# Mutating an antibody Fv against a ribonuclease P protein

The target is the ribonuclease P protein component from a Chloroflexota bacterium: MLPKRHRLTRSQDFTRARRFGRSSGSTLIALYLLPVRSSDIRIGFSVSKKIGKATIRNRVKRRMREAVRCHLPKLKPGQDLVFIARPAAAQASYGDLAEAIAHLLRRRGALVERMERAPNA

The starting antibody Fv is: VH: QVQLVQSGGEVKKPGASVKVSCKASGYTFDDHDLSWVRQAPGQGLEWMGWIHPLIGETNYEQKFQGRVTMTTDTSTGTAYMELRSLTSDDTAVYYCARDGLPGPWSDPGESDAVWGQGTTVTVSS VL: DIQLTQSPDSLAVSLGERATINCKSSQSLYHSNIGKNALAWYQQKPGQPPKLLIYWASTRASGVPDRFSGSGSGTDFTLTISSLQAEDVAVYYCQQEGGDLYTFGGGTKVDIK

A model of the two together, with the target as the first chain:
Amino acid sequence: MLPKRHRLTRSQDFTRARRFGRSSGSTLIALYLLPVRSSDIRIGFSVSKKIGKATIRNRVKRRMREAVRCHLPKLKPGQDLVFIARPAAAQASYGDLAEAIAHLLRRRGALVERMERAPNA
Amino acid sequence: QVQLVQSGGEVKKPGASVKVSCKASGYTFDDHDLSWVRQAPGQGLEWMGWIHPLIGETNYEQKFQGRVTMTTDTSTGTAYMELRSLTSDDTAVYYCARDGLPGPWSDPGESDAVWGQGTTVTVSS
Amino acid sequence: DIQLTQSPDSLAVSLGERATINCKSSQSLYHSNIGKNALAWYQQKPGQPPKLLIYWASTRASGVPDRFSGSGSGTDFTLTISSLQAEDVAVYYCQQEGGDLYTFGGGTKVDIK
Repeated sequence: MLPKRHRLTRSQDFTRARRFGRSSGSTLIALYLLPVRSSDIRIGFSVSKKIGKATIRNRVKRRMREAVRCHLPKLKPGQDLVFIARPAAAQASYGDLAEAIAHLLRRRGALVERMERAPNA
Repeated sequence: QVQLVQSGGEVKKPGASVKVSCKASGYTFDDHDLSWVRQAPGQGLEWMGWIHPLIGETNYEQKFQGRVTMTTDTSTGTAYMELRSLTSDDTAVYYCARDGLPGPWSDPGESDAVWGQGTTVTVSS
Repeated sequence: DIQLTQSPDSLAVSLGERATINCKSSQSLYHSNIGKNALAWYQQKPGQPPKLLIYWASTRASGVPDRFSGSGSGTDFTLTISSLQAEDVAVYYCQQEGGDLYTFGGGTKVDIK
């Protein structure tokens, strides 16, 4: 469960992220990342209507939400993130979903980088 | 390279329906909105609506609500626009287009707008 | 509903002269969370689909000559062709994505005087 301040819920915000955001994808999940001017981090989850019944869609959505939660402390401020599960996600393990999400976040530069310190000579 | 190839021209009688196809290639079809735009002879461009293939969401211009249905077949990468209850006012060239306005963080070449060649629909008695 | 009004409807300009086309929106096209105006300019020649020239009001699309420029914000936008060439004879359209509908202006026909 994400904190309320990090939930992206309005339809127009999902549309904006899909339309104007940078897209990245795997066989399981599409990610749309939209840099925004505020310092907010907002995250939305959607599933393809082709996945199946509401119970399956809700389970996949819950698993994606849980997989993203562990990255919250490292997410860069000032971005809207929308994750959309593809039909293949219905049969994927939690581990496969979590790995896909970590990969997509890294590929899109959504995580703060560790500052590299110069070693003392 | 990104391409949108549309079905051939059609002649229809008033009251009929038309279904225009748009075959996409060269990009991940499911991840991008696809718009339909028409142009009557000697007239301007008229936006009709868009569909997002992955989530199945559509958004239609008010004048087409109830008469238009936009669908996709993701196994073939093909979009369809069906317009029902045709009148002579529906005589036009119909275009499909991917993203008319590129994202603000994309390089110009990476998110160029792509348009189909157009499909002429003539409605006459 | 956001409506776009283009002016003039037609324009005749001598070769090498400046052509100016205006587009006025009934509502602001500014996306404050992005910091940009969702307006595009298209060029269309007879028998061809539209070609994107300018997006986000002022960003030139790939391969578009420097003589094309866009300006404006909020509700008032301008396409300028600084030195008209013969190949610029076309109809020009603005398009907005400020709301959920992606409407076009009525078009401006540009001819050589």

The site is rich in arginine. The Fv sits against a target helix carrying Arg16, Arg18, Arg19 and Phe20, and reaches neighboring strands at Tyr32, Leu34 and Ile84. Binder residues are labeled heavy or light and numbered sequentially along each chain; all other residues are the target's. Every structure and outcome here is computed, not measured.

## Round 1: heavy D99Y/L101E, light W56G

The predicted interaction between the target and heavy D99Y/L101E with light W56G suffers badly. In the starting design, heavy Asp99 forms a salt bridge with target Arg19, while heavy Leu101 and light Trp56 rest against Phe20. The variant cannot be placed reliably, but losing both a counter-charge and hydrophobic cover is a plausible cause.

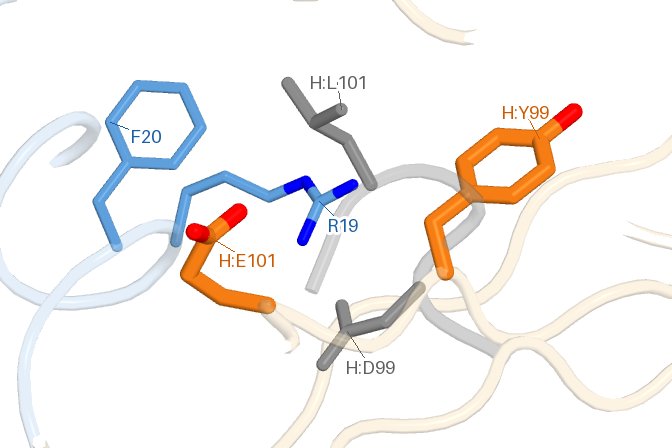
Heavy L101E and D99Y overlaid on the earlier pose near target Arg19 and Phe20, with old side chains gray, new ones orange and target residues blue. Each close-up shows one of several predicted models, with close polar atoms joined by dashes; the discussion ignores those that don't recur across predictions.

## Round 2: heavy G103P, light I34H/Y102N

Next come heavy G103P and light I34H/Y102N, and the predicted outcome is a steep decline. Beforehand, light Ile34 contacts target Phe20 and Leu34, light Tyr102 lies against Arg19, and heavy Gly103 grazes Phe20. No trustworthy pose emerges. More polar light-chain residues may suit these surfaces poorly, or proline may constrain the loop.

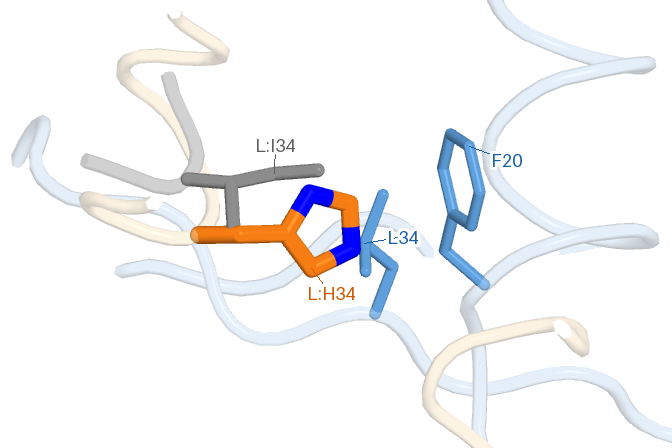
Light I34H overlaid on the earlier pose beside target Phe20 and Leu34.

## Round 3: heavy H52F, light E97V

For heavy H52F with light E97V, predicted binding is stronger than the current lead's. Heavy Phe52 gives up histidine's hydrogen bond to target Tyr32, but keeps Arg18 and reaches Ile84. Light Val97 stays against Phe20 without glutamate's salt bridge to Arg19.

Heavy Asp99 also loses its Arg19 salt bridge, while heavy Asp33 gains one to Arg18 and heavy Trp50 meets Arg19. Nonpolar side chains seem to fit here despite the target's positive charge. Both mutations carry forward.

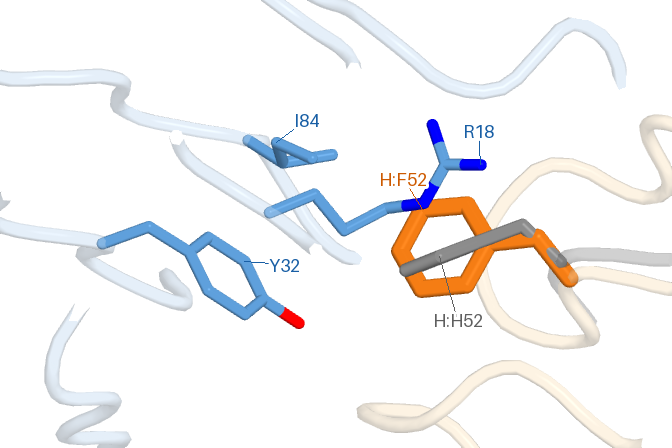
Heavy H52F with target Arg18, Tyr32 and Ile84.

## Round 4: heavy G103K, light A38V/G99T

The heavy G103K, light A38V/G99T variant should bind more tightly than the current lead. Heavy Lys103 lies along target Arg19 and Phe20 and hydrogen-bonds to the Arg18 backbone, where glycine offered almost nothing. Light Val38 reaches Phe20, unlike alanine, and light Thr99 preserves a backbone hydrogen bond to Arg19. Fuller packing around the helix is a likely explanation, and all three carry forward.

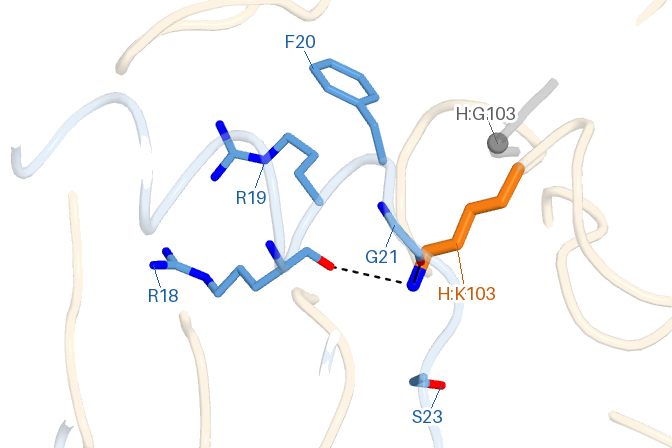
Heavy G103K with target Arg18, Arg19, Phe20, Gly21 and Ser23.

## Round 5: heavy K103G, light G35K

With heavy K103G and light G35K, the modeled interaction suffers severely. Restoring glycine removes heavy Lys103's hold on target Arg18, Arg19 and Phe20. Light Lys35, like the glycine before it, only brushes Arg37, but brings a like charge near it. Either mutation could be responsible.

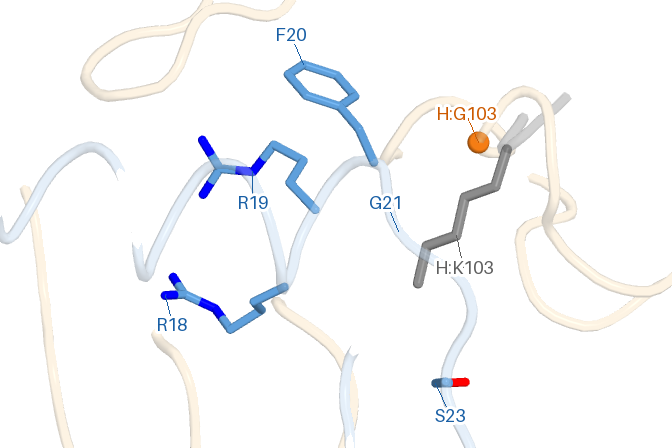
Heavy K103G with target Arg18, Arg19, Phe20, Gly21 and Ser23.

## Round 6: heavy W50F, light I34L/W56M

The binder receives heavy W50F and light I34L/W56M, and the predicted outcome is essentially no change. Heavy Phe50 keeps target Arg19 but loses Arg18. Light residue 34, now leucine, adds Arg16 and Phe20 to its contact with target Leu34, and light Met56 takes over tryptophan's contact with Phe20. These hydrophobic swaps may be individually neutral or may cancel out. The current lead stays.

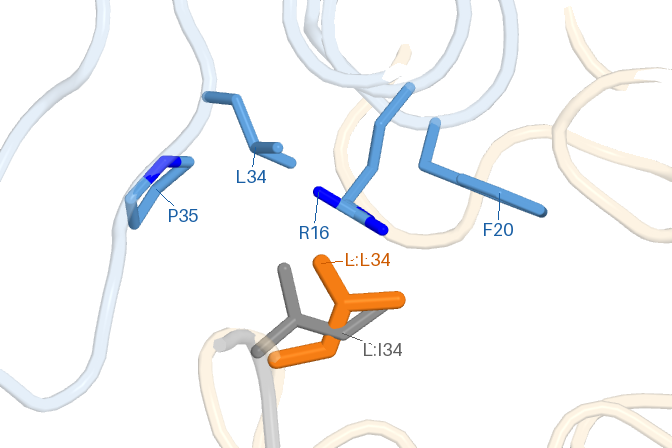
Light I34L with target Arg16, Phe20, Leu34 and Pro35.

## Round 7: light G35D/V38L

Light G35D/V38L has weaker predicted binding than the current lead. Light Asp35 gains a salt bridge to target Arg37, and light Leu38 still meets Phe20. However, heavy Trp50, Phe52 and Trp105 lose contact with target Arg18, Tyr32 and Leu34, respectively. The bulkier leucine or the loss of a flexible glycine may disturb the fit more than the salt bridge repays.

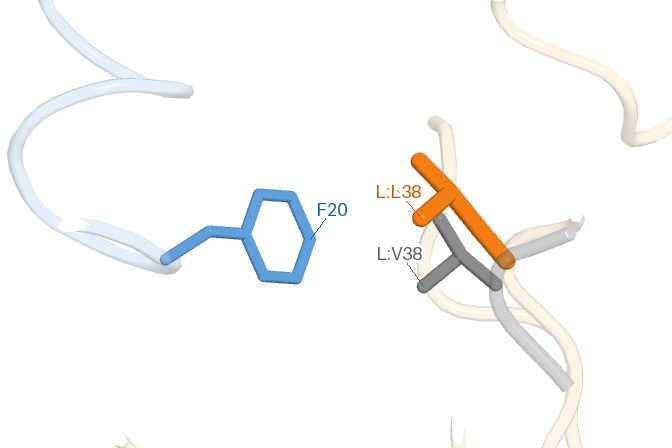
Light V38L beside target Phe20.

## Round 8: heavy I55Y/W105F, light V97G

The heavy I55Y/W105F, light V97G variant should bind less tightly than the current lead. Heavy Tyr55 reaches target Val47 and Lys49, firming up a marginal position. Heavy Phe105 keeps Leu34 and Pro35 but trades packing against Arg22 for a backbone hydrogen bond. Light Gly97 gives up valine's packing against Arg19 and Phe20. The two smaller residues probably cost more than tyrosine adds.

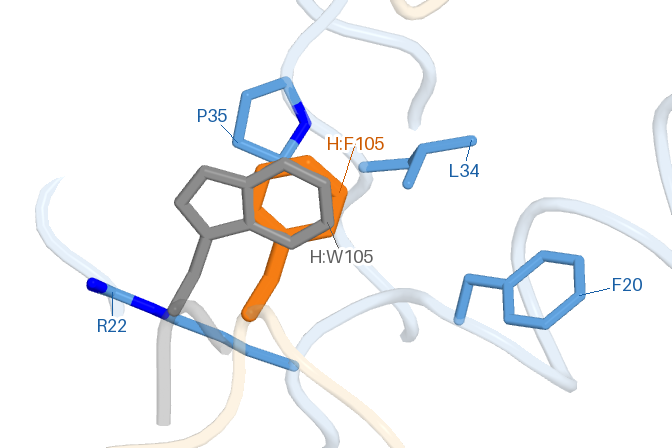
Heavy W105F with target Phe20, Arg22, Leu34 and Pro35.

## Round 9: heavy F52N/L54E

The computed interaction with heavy F52N/L54E suffers heavily. Both original side chains touch target Ile84, and without them the pose shifts. Heavy Asn52 hydrogen-bonds to Ser23 and Tyr32, while heavy Glu54 leaves Ser48 and pairs with Arg107. Heavy Asp31 and Asp33 lose their salt bridges to Arg86 and Arg18. The new polar contacts appear to be poor substitutes for a hydrophobic anchor.

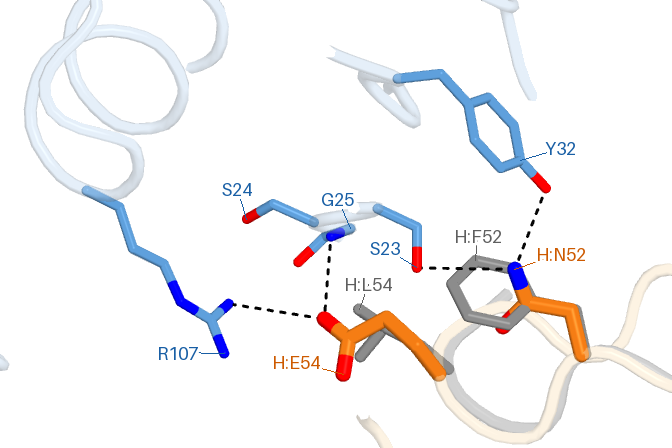
Heavy L54E and F52N, with the old binder overlaid on the new pose, near target Ser23, Ser24, Gly25, Tyr32 and Arg107.

## Round 10: heavy L54V/E57N, light W56L

Making heavy L54V/E57N and light W56L brings a large predicted decline. Heavy Val54 keeps leucine's contacts with target Ser48 and Ile84. Neutral heavy Asn57, though, loses the salt bridge to Arg18, and light Leu56 no longer holds Phe20. Those losses are the likelier causes. Methionine kept the Phe20 contact in round 6, so reach may matter at light 56.

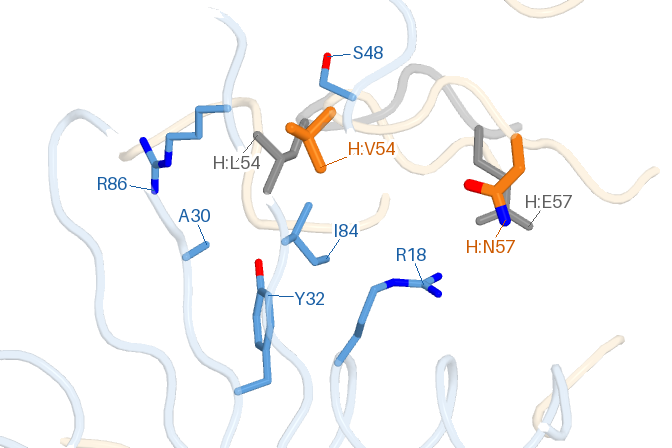
Heavy L54V and E57N with target Arg18, Ala30, Tyr32, Ser48, Ile84 and Arg86.

## Round 11: heavy L54R/K103G/W105Y

Predicted binding for heavy L54R/K103G/W105Y is far weaker than the current lead's. The mutations replace leucine at target Ile84, lysine along the helix, and tryptophan against Arg22, Leu34 and Pro35. With no dependable pose, the cause is unclear, although an arginine near target Arg86 could be repelled.

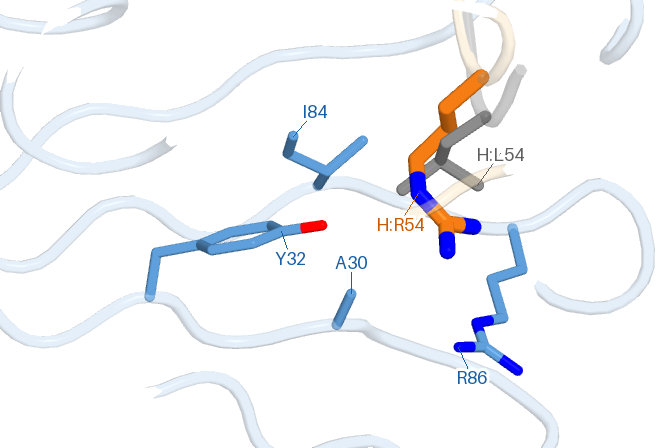
Heavy L54R with target Ala30, Tyr32, Ile84 and Arg86.

## Round 12: heavy D33M/L54M

The heavy D33M/L54M variant should bind much less tightly than the current lead. Heavy Met33 touches target Thr15 and Arg19 but cannot reproduce aspartate's salt bridges to Arg18 and Arg19. Heavy Met54 spreads across Ala30, Tyr32, Ile84 and Arg86, yet loses the backbone hydrogen bond to Ser48. Heavy Trp50 and Lys103 also release Arg18. Extra packing apparently cannot replace these polar anchors.

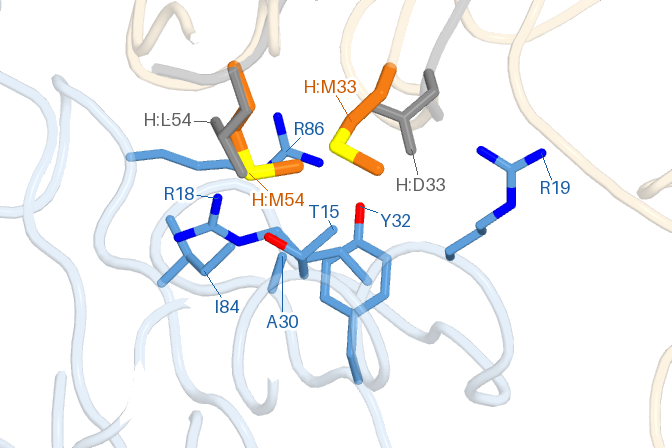
Heavy L54M and D33M with target Thr15, Arg18, Arg19, Ala30, Tyr32, Ile84 and Arg86.

## Round 13: light N33D/G35K

The predicted interaction with light N33D/G35K suffers greatly. Light Asp33 forms a salt bridge with target Arg16, abandoning asparagine's contact with Val36 and its backbone-to-backbone hydrogen bond with Arg37. Light Lys35 finds no stable partner. This loop may depend on its backbone pairing, or on glycine at light 35, since every variant replacing that glycine has fared worse.

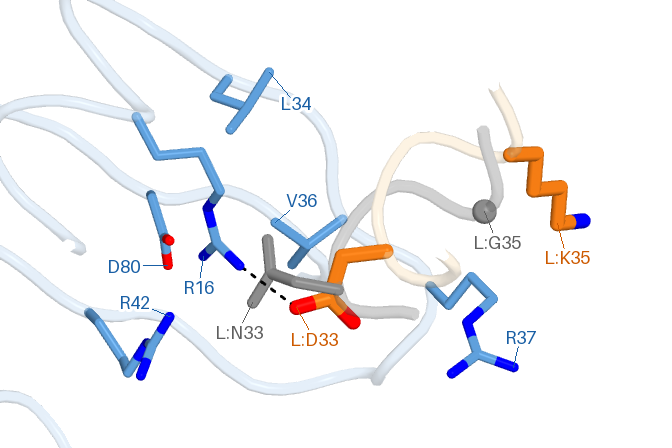
Light N33D and G35K with target Arg16, Leu34, Val36, Arg37, Arg42 and Asp80.

## Round 14: heavy D31G/F52N, light N33S

The mutations are heavy D31G/F52N and light N33S, and the computed outcome is a sharp decline. Heavy Gly31 bonds to target Ser23 through its backbone, in place of aspartate's links to Tyr32 and Arg86. Heavy Asn52 only skims Arg18 and Tyr32, and heavy Glu57 loses its Arg18 salt bridge. Light Ser33 retains the Arg37 backbone bond and adds one to Arg16, so the heavy-chain mutations look more suspect.

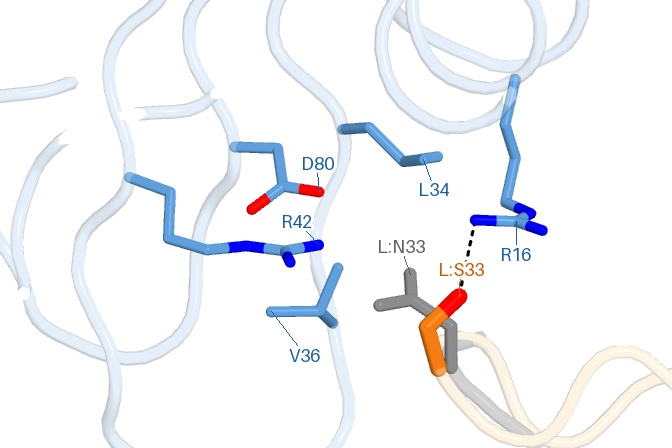
Light N33S with target Arg16, Leu34, Val36, Arg42 and Asp80.

## Round 15: heavy L54R, light Y30N/G98Q

For heavy L54R with light Y30N/G98Q, expected binding is far weaker than the current lead's. Heavy Leu54 normally engages target Ser48 and Ile84, light Tyr30 hydrogen-bonds to Arg37, and light Gly98 has no consistent contact. As in round 11, a variant carrying heavy Arg54 yields no reliable pose, which casts suspicion on that mutation without isolating it.

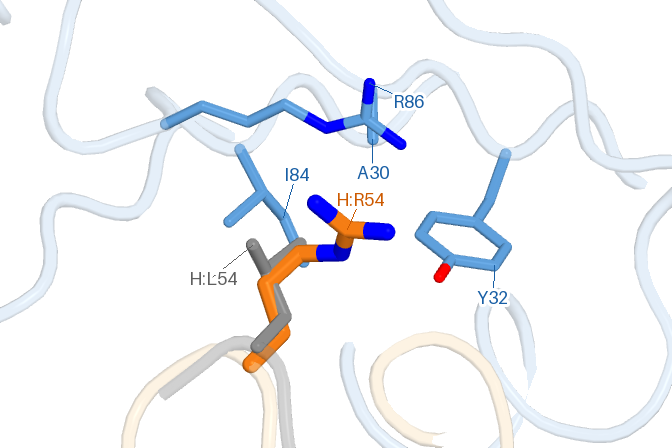
Heavy L54R with target Ala30, Tyr32, Ile84 and Arg86.

## Round 16: heavy P102G, light D100A

The heavy P102G, light D100A variant should bind more tightly than the current lead. Heavy 102 has no lasting target contact before or after, and light Ala100 merely grazes target Arg19, where aspartate had no steady partner. These contacts do not explain the gain, though altered loop shape might. Both mutations carry forward.

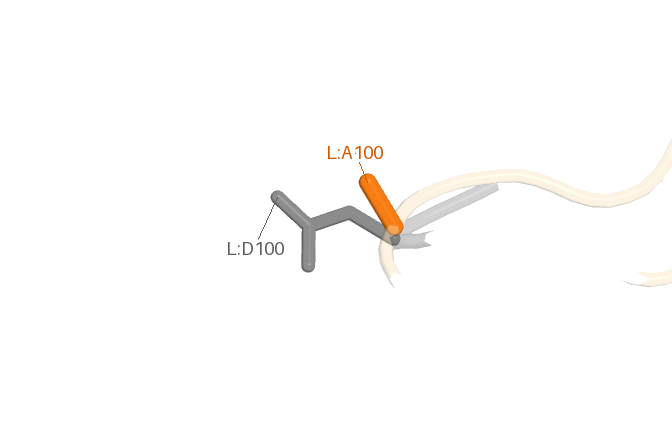
Light D100A, with no target residue close enough to be drawn.

## What this target wants

The best design overall combines heavy H52F/P102G/G103K with light A38V/E97V/G99T/D100A. It has a confidently modeled interface and is predicted to bind far better than the starting Fv.

Its sequence is: VH: QVQLVQSGGEVKKPGASVKVSCKASGYTFDDHDLSWVRQAPGQGLEWMGWIFPLIGETNYEQKFQGRVTMTTDTSTGTAYMELRSLTSDDTAVYYCARDGLGKPWSDPGESDAVWGQGTTVTVSS VL: DIQLTQSPDSLAVSLGERATINCKSSQSLYHSNIGKNVLAWYQQKPGQPPKLLIYWASTRASGVPDRFSGSGSGTDFTLTISSLQAEDVAVYYCQQVGTALYTFGGGTKVDIK

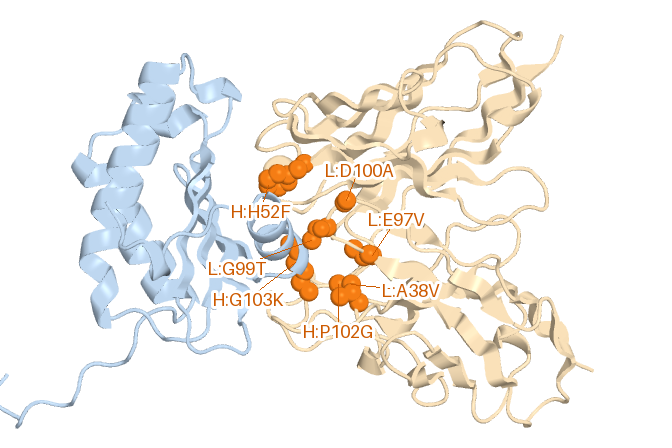
The final complex, with the target pale blue, the binder pale orange and side chains that differ from the start as orange spheres.

Because mutations came in groups, individual preferences remain inferences. The predictions favor hydrophobic cover for target Phe20, from heavy Leu101 and light Val38 and Val97, and for Ile84, from heavy Phe52 and Leu54. They also favor a large aromatic at heavy 105, against Arg22, Leu34 and Pro35.

Target Arg18 and Arg19 take both charge pairing and packing. Acidic heavy Asp33 and Glu57 supply the first, while heavy Trp50, heavy Lys103 and light Tyr102 supply the second. Further out, heavy Asp31 pairs with Arg86, and heavy Asp107 with Arg22 and Arg108. Backbone hydrogen bonds from heavy Leu54 to Ser48 and light Asn33 to Arg37 secure the edges.

The predictions argue against charged or polar residues at heavy 52 and 54, neutralizing heavy 31, 33 or 57, replacing light Gly35 with a charged residue, and stripping away the side chains around target Phe20. Even on this arginine-rich surface, they favor a new salt bridge only if the surrounding packing and backbone contacts survive.